A nanobody against the flagellar protein FliJ

The nanobody covered a helical surface of FliJ, from Enterobacteriaceae, where glutamates lay among leucines and an exposed phenylalanine. Every structure and outcome here was computed, so the effects on binding, however reasonable, remain unmeasured predictions.

Target sequence: MQSKRLVRFYDEHCSRTITQIADCENTLNVLNEKLQDICQQSSELQQQLILLWQDHVGATLTQKDLYLLRRKEALILSYYEELQLQAQETKLFIEESIETRNQLYKLRLHYGKKKNKWEWMSERDRKSRIRKDIHKDGQAAEECVTWINQ

Starting nanobody: QVQLQESGGGLVQAGGSLRLSCAASGRTSSIRIIGWFRQAPGKEREFVAAISLSIGLTKYVDSVKGRFTISRDNSKNTVYLEMNSLKPEDTAVYYCGANKRPRSLPPGPDDYDYWGQGTQVTVSS

Here is the predicted structure of the unmutated complex.
Amino acid sequence: MQSKRLVRFYDEHCSRTITQIADCENTLNVLNEKLQDICQQSSELQQQLILLWQDHVGATLTQKDLYLLRRKEALILSYYEELQLQAQETKLFIEESIETRNQLYKLRLHYGKKKNKWEWMSERDRKSRIRKDIHKDGQAAEECVTWINQ
Amino acid sequence: QVQLQESGGGLVQAGGSLRLSCAASGRTSSIRIIGWFRQAPGKEREFVAAISLSIGLTKYVDSVKGRFTISRDNSKNTVYLEMNSLKPEDTAVYYCGANKRPRSLPPGPDDYDYWGQGTQVTVSS
């Protein structure tokens, strides 16, 4: 009776842990896709920077023209820096999700071991009760025979 | 250089809902993460939820998953905590904190550079 309640308890917790692991894996997939997108945007900004100066190769530039080009360059570089910060943040979320998944793996193993322990104890108790019932039934049958012969 | 002001707390019956706000002012462009913490009497400050202002990624403590939602407005100067299906154990002073350079998630209280004054949330049975 008590062993069967413990088996159900640990089975429920093990199942909940399996669901939590799947949620972590889905989160990791989304985060990895986000990181790839950030890398793609970073590459596009690097290309814009190259093109910014290539468009003016061989041109005569006023001081005003040069100032405006340097302002555009600074803007592109600031966007690039922001993407690097976003990549760092995304990596922190990835690391946290991996650590969470690792802890959930350990917890699932723990609950699985506890469930198996109490399943084994529950089966042992059931076999012991069955042996006692067979002995009682044999004893009752012997008593019944005695009654009939009297 | 950053000031944080919480609002939206109050008294609510169990099962009810509240929406907390964390309004940031000052040099807010340097803020990367805003988080919500709570502290019940005689207990340590506990992490509740956090959001990255730039990329919108969120993290919740297990006890509030599915009930609380953290979000940000378009300006990224205000962060909200929508609290649904409130329980008496959610009773606490709720604080928002701002982090300029995240080092881990969930961040501990020492990882946050600025704190608000707190808003009381009381959930009656």
């Amino acid at each position: 009776m008590q062993s069967k309640r413990l088996v159900r308890f640990y089975d429920e917790h093990c199942s909940r842990t399996i669901t939590q692991i799947a949620d972590c894996e889905n989160t990791l997939n989304v985060l990895n896709e986000k990181l790839q997108d950030i890398c793609q945007q970073s590459s596009e900004l690097q290309q814009q920077l190259i093109l910014l100066w290539q468009d003016h190769v061989g041109a005569t530039l006023t001081q005003k023209d040069l100032y405006l080009l340097r302002r555009k360059e600074a803007l592109i570089l600031s966007y690039y820096e922001e993407l690097q910060l976003q990549a760092q943040e995304t990596k922190l979320f990835i690391e946290e999700s991996i650590e969470t998944r690792n802890q959930l793996y350990k917890l699932r193993l723990h609950y699985g071991k506890k469930k198996n322990k109490w399943e084994w104890m529950s089966e042992r108790d059931r076999k012991s009760r069955i042996r006692k019932d067979i002995h009682k039934d044999g004893q009752a049958a012997e008593e019944c025979v005695t009654w009939i012969n009297q | 250089q950053v000031q944080l002001q919480e609002s939206g707390g109050g008294l609510v019956q169990a099962g009810g809902s509240l929406r907390l706000s964390c309004a940031a002012s000052g040099r807010t462009s340097s803020i990367r993460i805003i988080g919500w913490f709570r502290q019940a009497p005689g207990k340590e400050r506990e992490f509740v939820a956090a959001i990255s202002l730039s990329i919108g990624l969120t993290k919740y403590v297990d006890s509030v998953k599915g009930r609380f939602t953290i979000s940000r407005d378009n300006s990224k100067n205000t962060v909200y905590l929508e609290m649904n299906s409130l329980k008496p154990e959610d009773t606490a002073v709720y604080y928002c904190g701002a982090n300029k350079r995240p080092r881990s998630l969930p961040p501990g209280p020492d990882d946050y550079d600025y704190w608000g004054q707190g808003t009381q949330v009381t959930v009656s049975s």

Numbering ran sequentially along each chain, without an antibody scheme. At the outset, the binder's Arg32 in CDR1 faced target Glu82 and Glu89, CDR2 stretched from target Gln86 to Glu96 and across to Leu31, and CDR3 lay over target Leu92 and Phe93. Each mutant was compared with the parent, meaning the best design up to that point, and all substitutions were in the binder.

1. The substitution p.Leu105Asn was predicted to be strongly deleterious. In CDR3, Leu105 had rested against target Leu92 and Phe93; with asparagine, no reliable complex emerged. A small polar amide probably made a poor cover for this greasy patch.

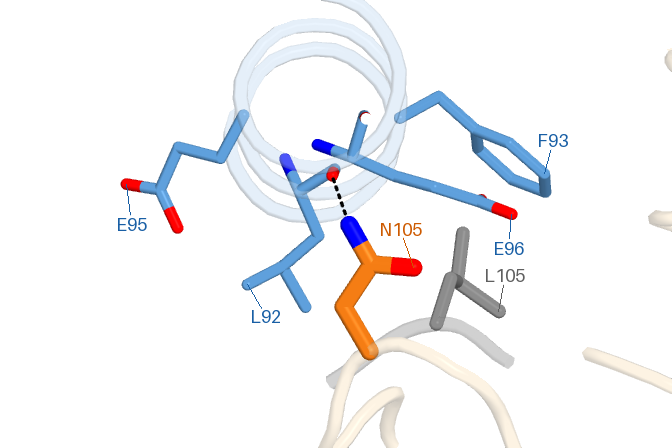
The site of p.Leu105Asn near target Leu92, Phe93, Glu95 and Glu96, with the old side chain gray, the new one orange and target residues blue. These views use one predicted model apiece and draw its polar contacts as dashes; the text counts only contacts that most of the models share.

2. With p.Ile55Val, the mutant ranked worse. This CDR2 isoleucine had packed against target Gln86, Glu89 and Thr90, whereas valine, one carbon smaller, only grazed the surface. Binder Lys59 also lost its salt bridge to target Glu96, suggesting a loosening beyond the substituted site.

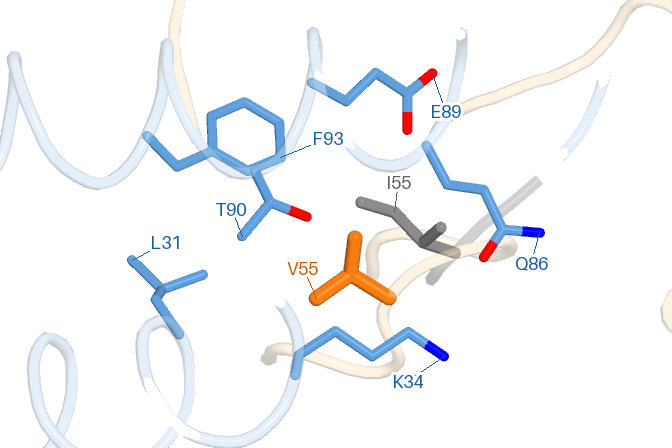
The site of p.Ile55Val with target Leu31, Lys34, Gln86, Glu89, Thr90 and Phe93.

3. At the same position, p.Ile55Leu was predicted to be beneficial, and this mutant became the parent. Leucine, equal in size but branched farther from the backbone, kept only the packing against target Gln86. The contacts did not explain the gain.

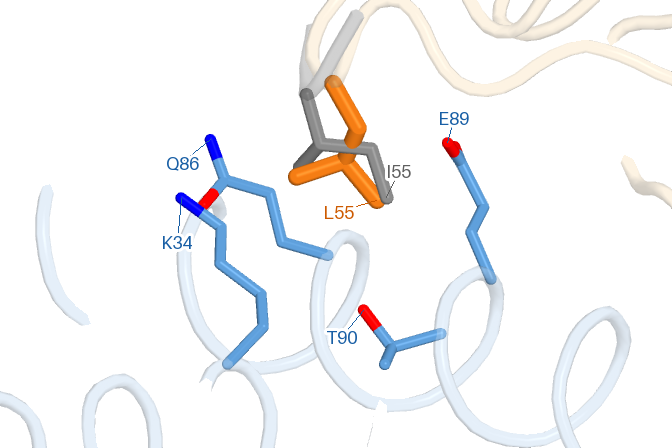
The site of p.Ile55Leu with target Lys34, Gln86, Glu89 and Thr90.

4. The pair p.Leu57Phe + p.Asn99Leu ranked worse. In CDR2, Phe57 kept leucine's contacts with target Leu31 and Phe93 and added Lys34 and Thr90, while binder Pro102 gained target Gln88 and Glu89. Position 99 in CDR3 made no lasting contact with either side chain. Broader packing thus failed to help, and neither substitution could be blamed alone.

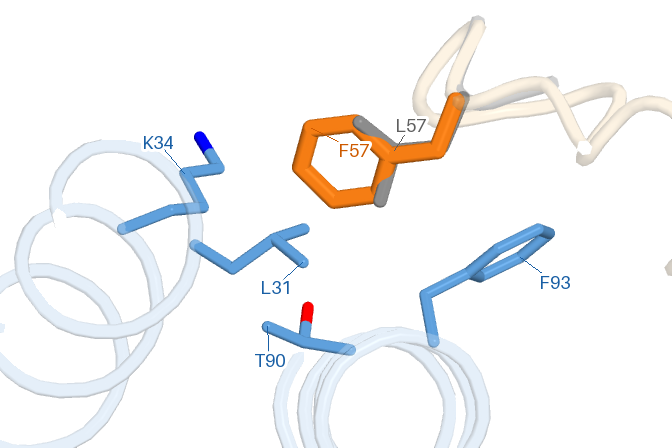
The site of p.Leu57Phe with target Leu31, Lys34, Thr90 and Phe93.

5. The combination p.Leu55Ile + p.Leu57Phe + p.Ser104Arg ranked better and was carried forward. The restored Ile55 reached beyond target Gln86 to Lys34, Glu89, Thr90 and Phe93. Phe57 added target Val30 and Lys34 to Leu31 and Phe93, and binder Pro102 gained target Glu89. Arg104 in CDR3, like the serine before it, only brushed target Leu92. A more continuous nonpolar cover may have helped, but the credit belonged to the set.

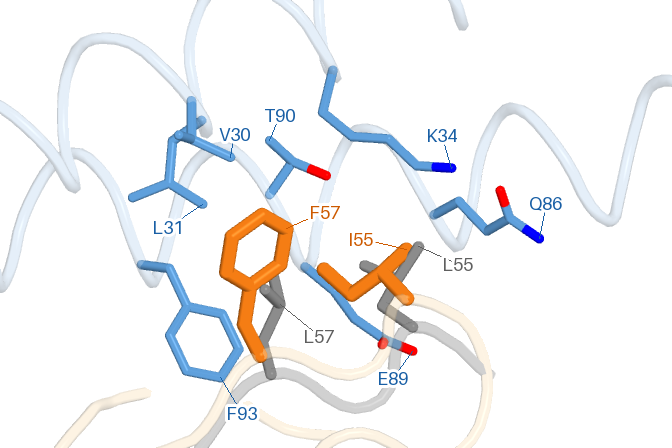
The sites of p.Leu55Ile + p.Leu57Phe with target Val30, Leu31, Lys34, Gln86, Glu89, Thr90 and Phe93.

6. The mutant p.Ser52Asp + p.Phe57Trp ranked far worse and yielded no dependable pose. Ser52 in CDR2 had hydrogen-bonded to target Glu89 and lain against Phe93, so aspartate would have set one negative charge beside another. Tryptophan might also have crowded the site that Phe57 occupied by target Leu31 and Phe93. Either could have been responsible.

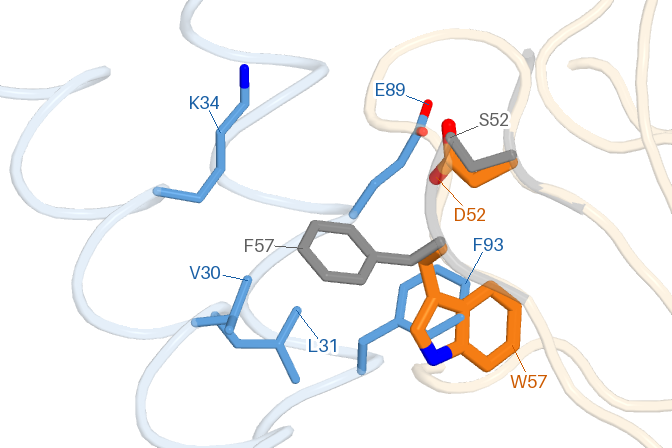
The substitutions p.Ser52Asp + p.Phe57Trp laid onto the parent's pose, with target Val30, Leu31, Lys34, Glu89 and Phe93.

7. On its own, p.Arg32His was predicted to be severely deleterious. Arg32 had formed salt bridges with target Glu82 and Glu89 and packed along Leu85 and Glu89; the histidine mutant could not be placed with confidence. Shorter and mostly uncharged, histidine presumably could not span the two carboxylates.

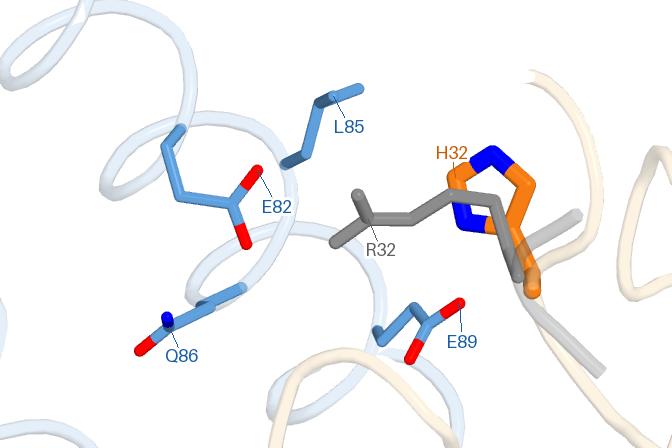
The site of p.Arg32His with target Glu82, Leu85, Gln86 and Glu89.

8. Together, p.Ser54Gly + p.Thr58Val + p.Pro102Tyr ranked far worse, leaving the binding mode uncertain. In CDR2, Ser54 had touched target Gln86 and hydrogen-bonded to Glu89, while Thr58 had only skimmed target Phe93. Pro102 in CDR3 had sat against target Glu89 and Leu92. The lost serine hydroxyl and the exchange of a compact proline for a bulky tyrosine were both plausible causes.

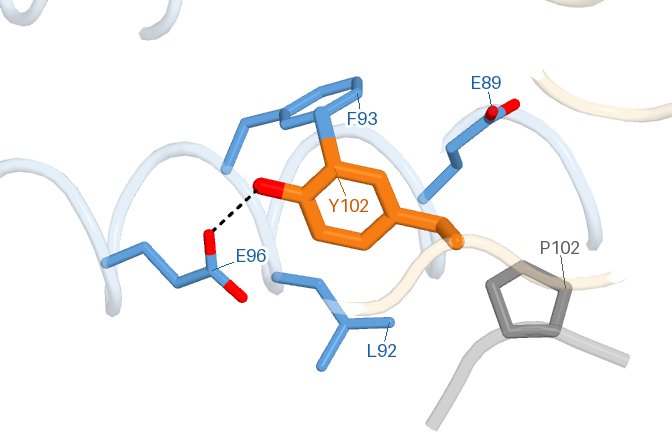
The site of p.Pro102Tyr with target Glu89, Leu92, Phe93 and Glu96.

9. The substitution p.Phe57Ala was predicted to be neutral, and the parent was retained. Alanine still touched target Phe93 but gave up Val30, Leu31 and Lys34. The ring's extensive packing therefore seemed to contribute less than its appearance suggested.

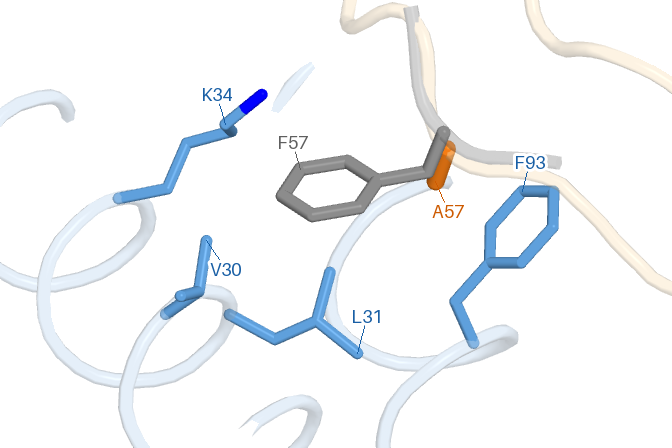
The site of p.Phe57Ala with target Val30, Leu31, Lys34 and Phe93.

10. In CDR3, p.Leu105Met + p.Gly108Pro was predicted to be beneficial and gave the new parent. Methionine kept leucine's packing on target Leu92 and Phe93, though not on Glu96, and position 108 had no steady contact before or after. Binder Lys59 gained packing on target Phe93 and a hydrogen bond to Ser97. Flexible methionine may have fitted the patch better, or proline may have stiffened the loop; the two were not separated.

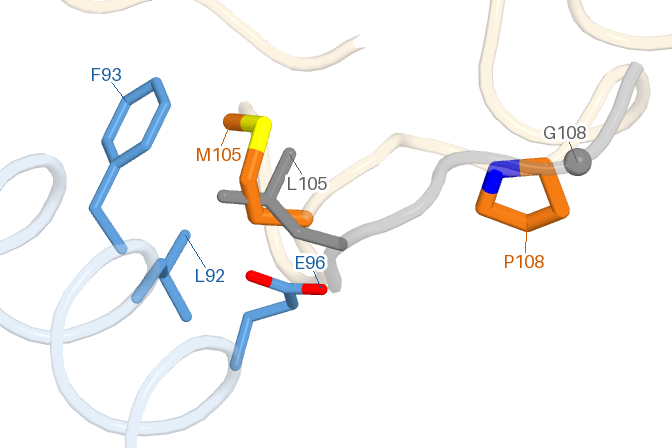
The sites of p.Leu105Met + p.Gly108Pro with target Leu92, Phe93 and Glu96.

11. With p.Arg103Lys, the mutant ranked about level with the parent and was not adopted. Both side chains only grazed target Leu92, as might be expected of an exchange that preserved charge at the CDR3 margin.

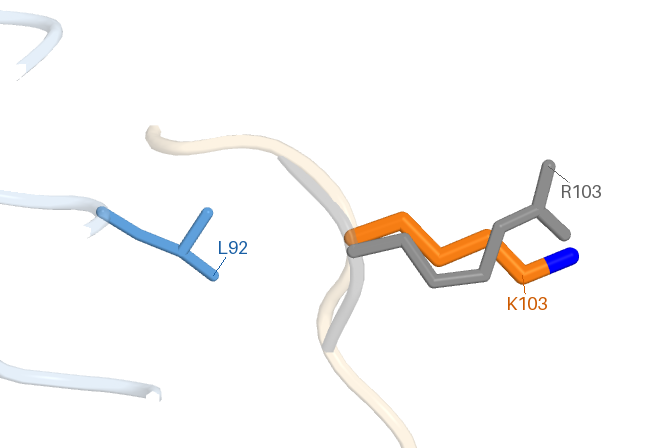
The site of p.Arg103Lys with target Leu92.

12. The pair p.Ser52Arg + p.Met105Leu was predicted to be strongly deleterious, and no trustworthy pose remained. Ser52 had contacted target Glu89 and Phe93, and Met105 target Leu92 and Phe93. Because leucine had served at 105 in earlier parents, suspicion fell on arginine. Its charge suited Glu89, but its bulk probably did not fit the serine's space.

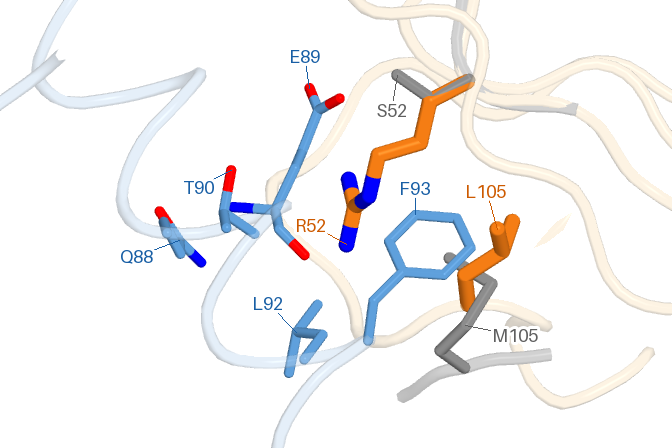
The substitutions p.Ser52Arg + p.Met105Leu laid onto the parent's pose, with target Gln88, Glu89, Thr90, Leu92 and Phe93.

13. The reversion p.Phe57Leu ranked worse. Leucine kept target Phe93 but traded Val30, Leu31 and Lys34 for Thr27. Binder Lys59 hydrogen-bonded to that threonine, and binder Lys65 paired with target Asp23, which also came close to the like-charged binder Asp62. Meanwhile, binder Arg32 lost its packing on target Leu85 and Glu89, and binder Ser52 its packing on Phe93. Since alanine had been tolerated in an earlier parent, this apparent shift of pose was a likelier cause than lost bulk alone.

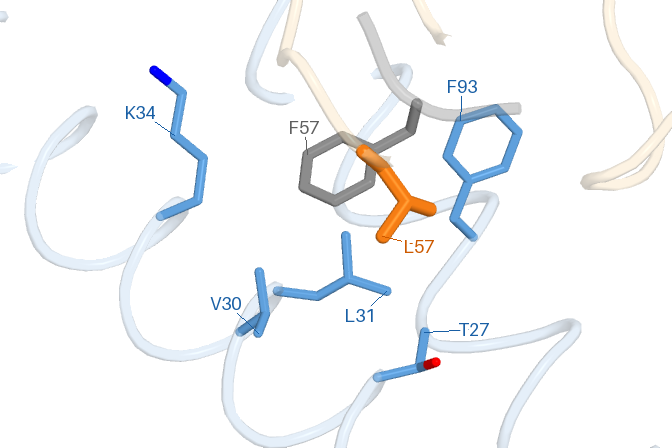
The site of p.Phe57Leu with target Thr27, Val30, Leu31, Lys34 and Phe93.

14. The mutant p.Ile55Val + p.Arg103Lys was predicted to be neutral, so the parent stood. Valine held target Lys34 and Gln86 but lost Glu89, Thr90 and Phe93, and binder Phe57 lost target Val30. Lys103, like arginine, scarcely met target Leu92. Valine had been deleterious in the starting design, so its effect seemed to depend on the surrounding sequence.

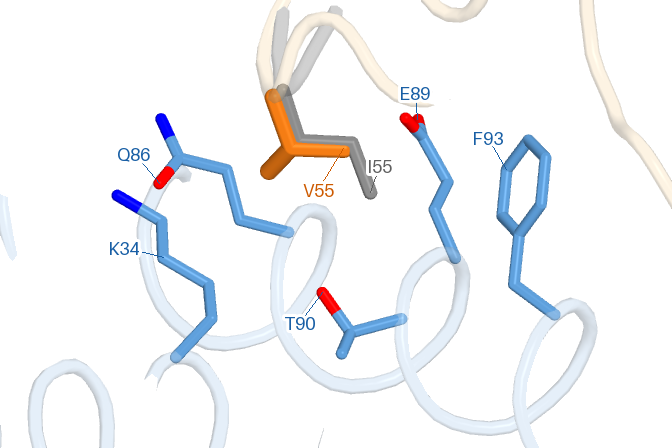
The site of p.Ile55Val with target Lys34, Gln86, Glu89, Thr90 and Phe93.

15. With p.Ser54Ala + p.Met105Val, the mutant ranked far worse and had no convincing placement. Alanine lacked the hydroxyl that Ser54 had offered target Glu89, and valine may have been too short to cover target Leu92 and Phe93 as methionine had. Both explanations fitted earlier mutants, but neither was isolated.

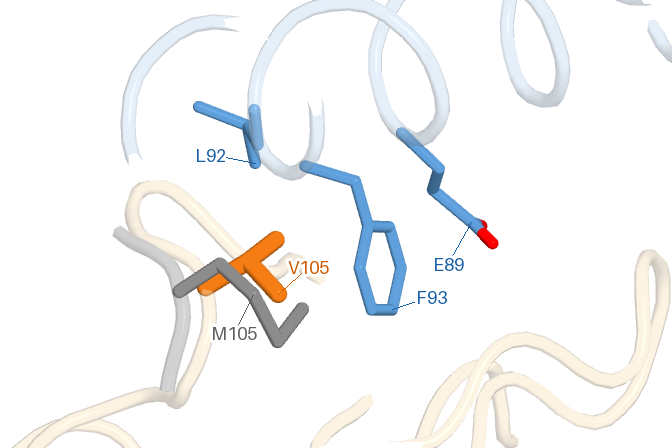
The substitution p.Met105Val laid onto the parent's pose, with target Glu89, Leu92 and Phe93.

16. For p.Ile33Leu + p.Arg104Lys, the predicted effect was neutral, and the parent was kept. Position 33 in CDR1 lost a faint contact with target Glu89, and Lys104 brushed target Leu92 as arginine had. Binder Arg101 gained packing on target Leu85 and a hydrogen bond to Gln88. These perhaps offset the lost contacts of binder Ser54 with target Gln86 and of binder Lys59 with target Phe93 and Ser97.

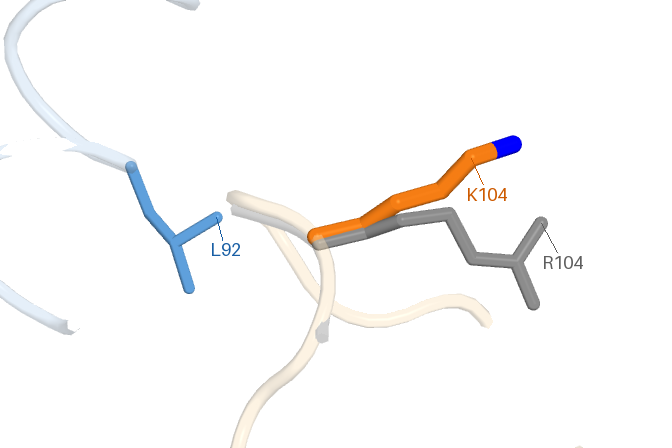
The site of p.Arg104Lys with target Leu92.

The best design overall was mutant 10, which carried p.Leu57Phe + p.Ser104Arg + p.Leu105Met + p.Gly108Pro relative to the start. It ranked far better than the starting nanobody, and its interface was predicted with confidence.

Final nanobody: QVQLQESGGGLVQAGGSLRLSCAASGRTSSIRIIGWFRQAPGKEREFVAAISLSIGFTKYVDSVKGRFTISRDNSKNTVYLEMNSLKPEDTAVYYCGANKRPRRMPPPPDDYDYWGQGTQVTVSS

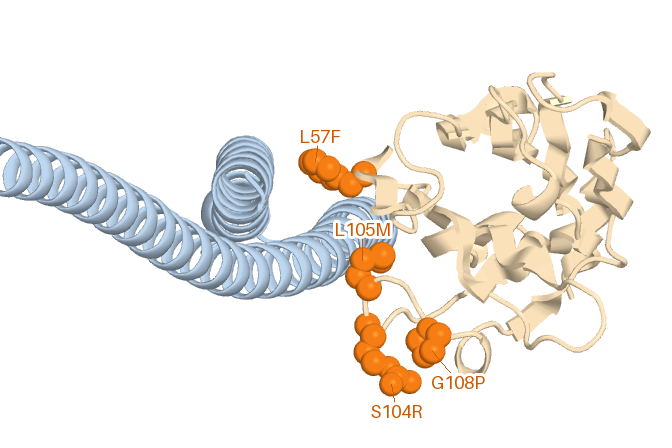
The whole final complex, with FliJ pale blue, the nanobody pale orange and the side chains that differ from the start as orange spheres.

Taken together, the predictions favored a binder built around target Glu89 and the Leu92–Phe93 patch. On the acidic side, they favored arginine at binder position 32, bridging target Glu82 and Glu89, and small hydrogen-bond donors at 52 and 54, although those serines were changed only in combinations. Binder Lys59, never substituted, paired with target Glu96. Over the nonpolar patch, they favored leucine or methionine at 105, the latter alongside Pro108. Isoleucine or leucine suited 55, and phenylalanine suited 57 without appearing essential, while 103 and 104 tolerated lysine for arginine. The clearest things to avoid were histidine at 32 and asparagine at 105, followed, on less direct evidence, by charged residues at 52, loss of the hydroxyl at 54 and valine at 105.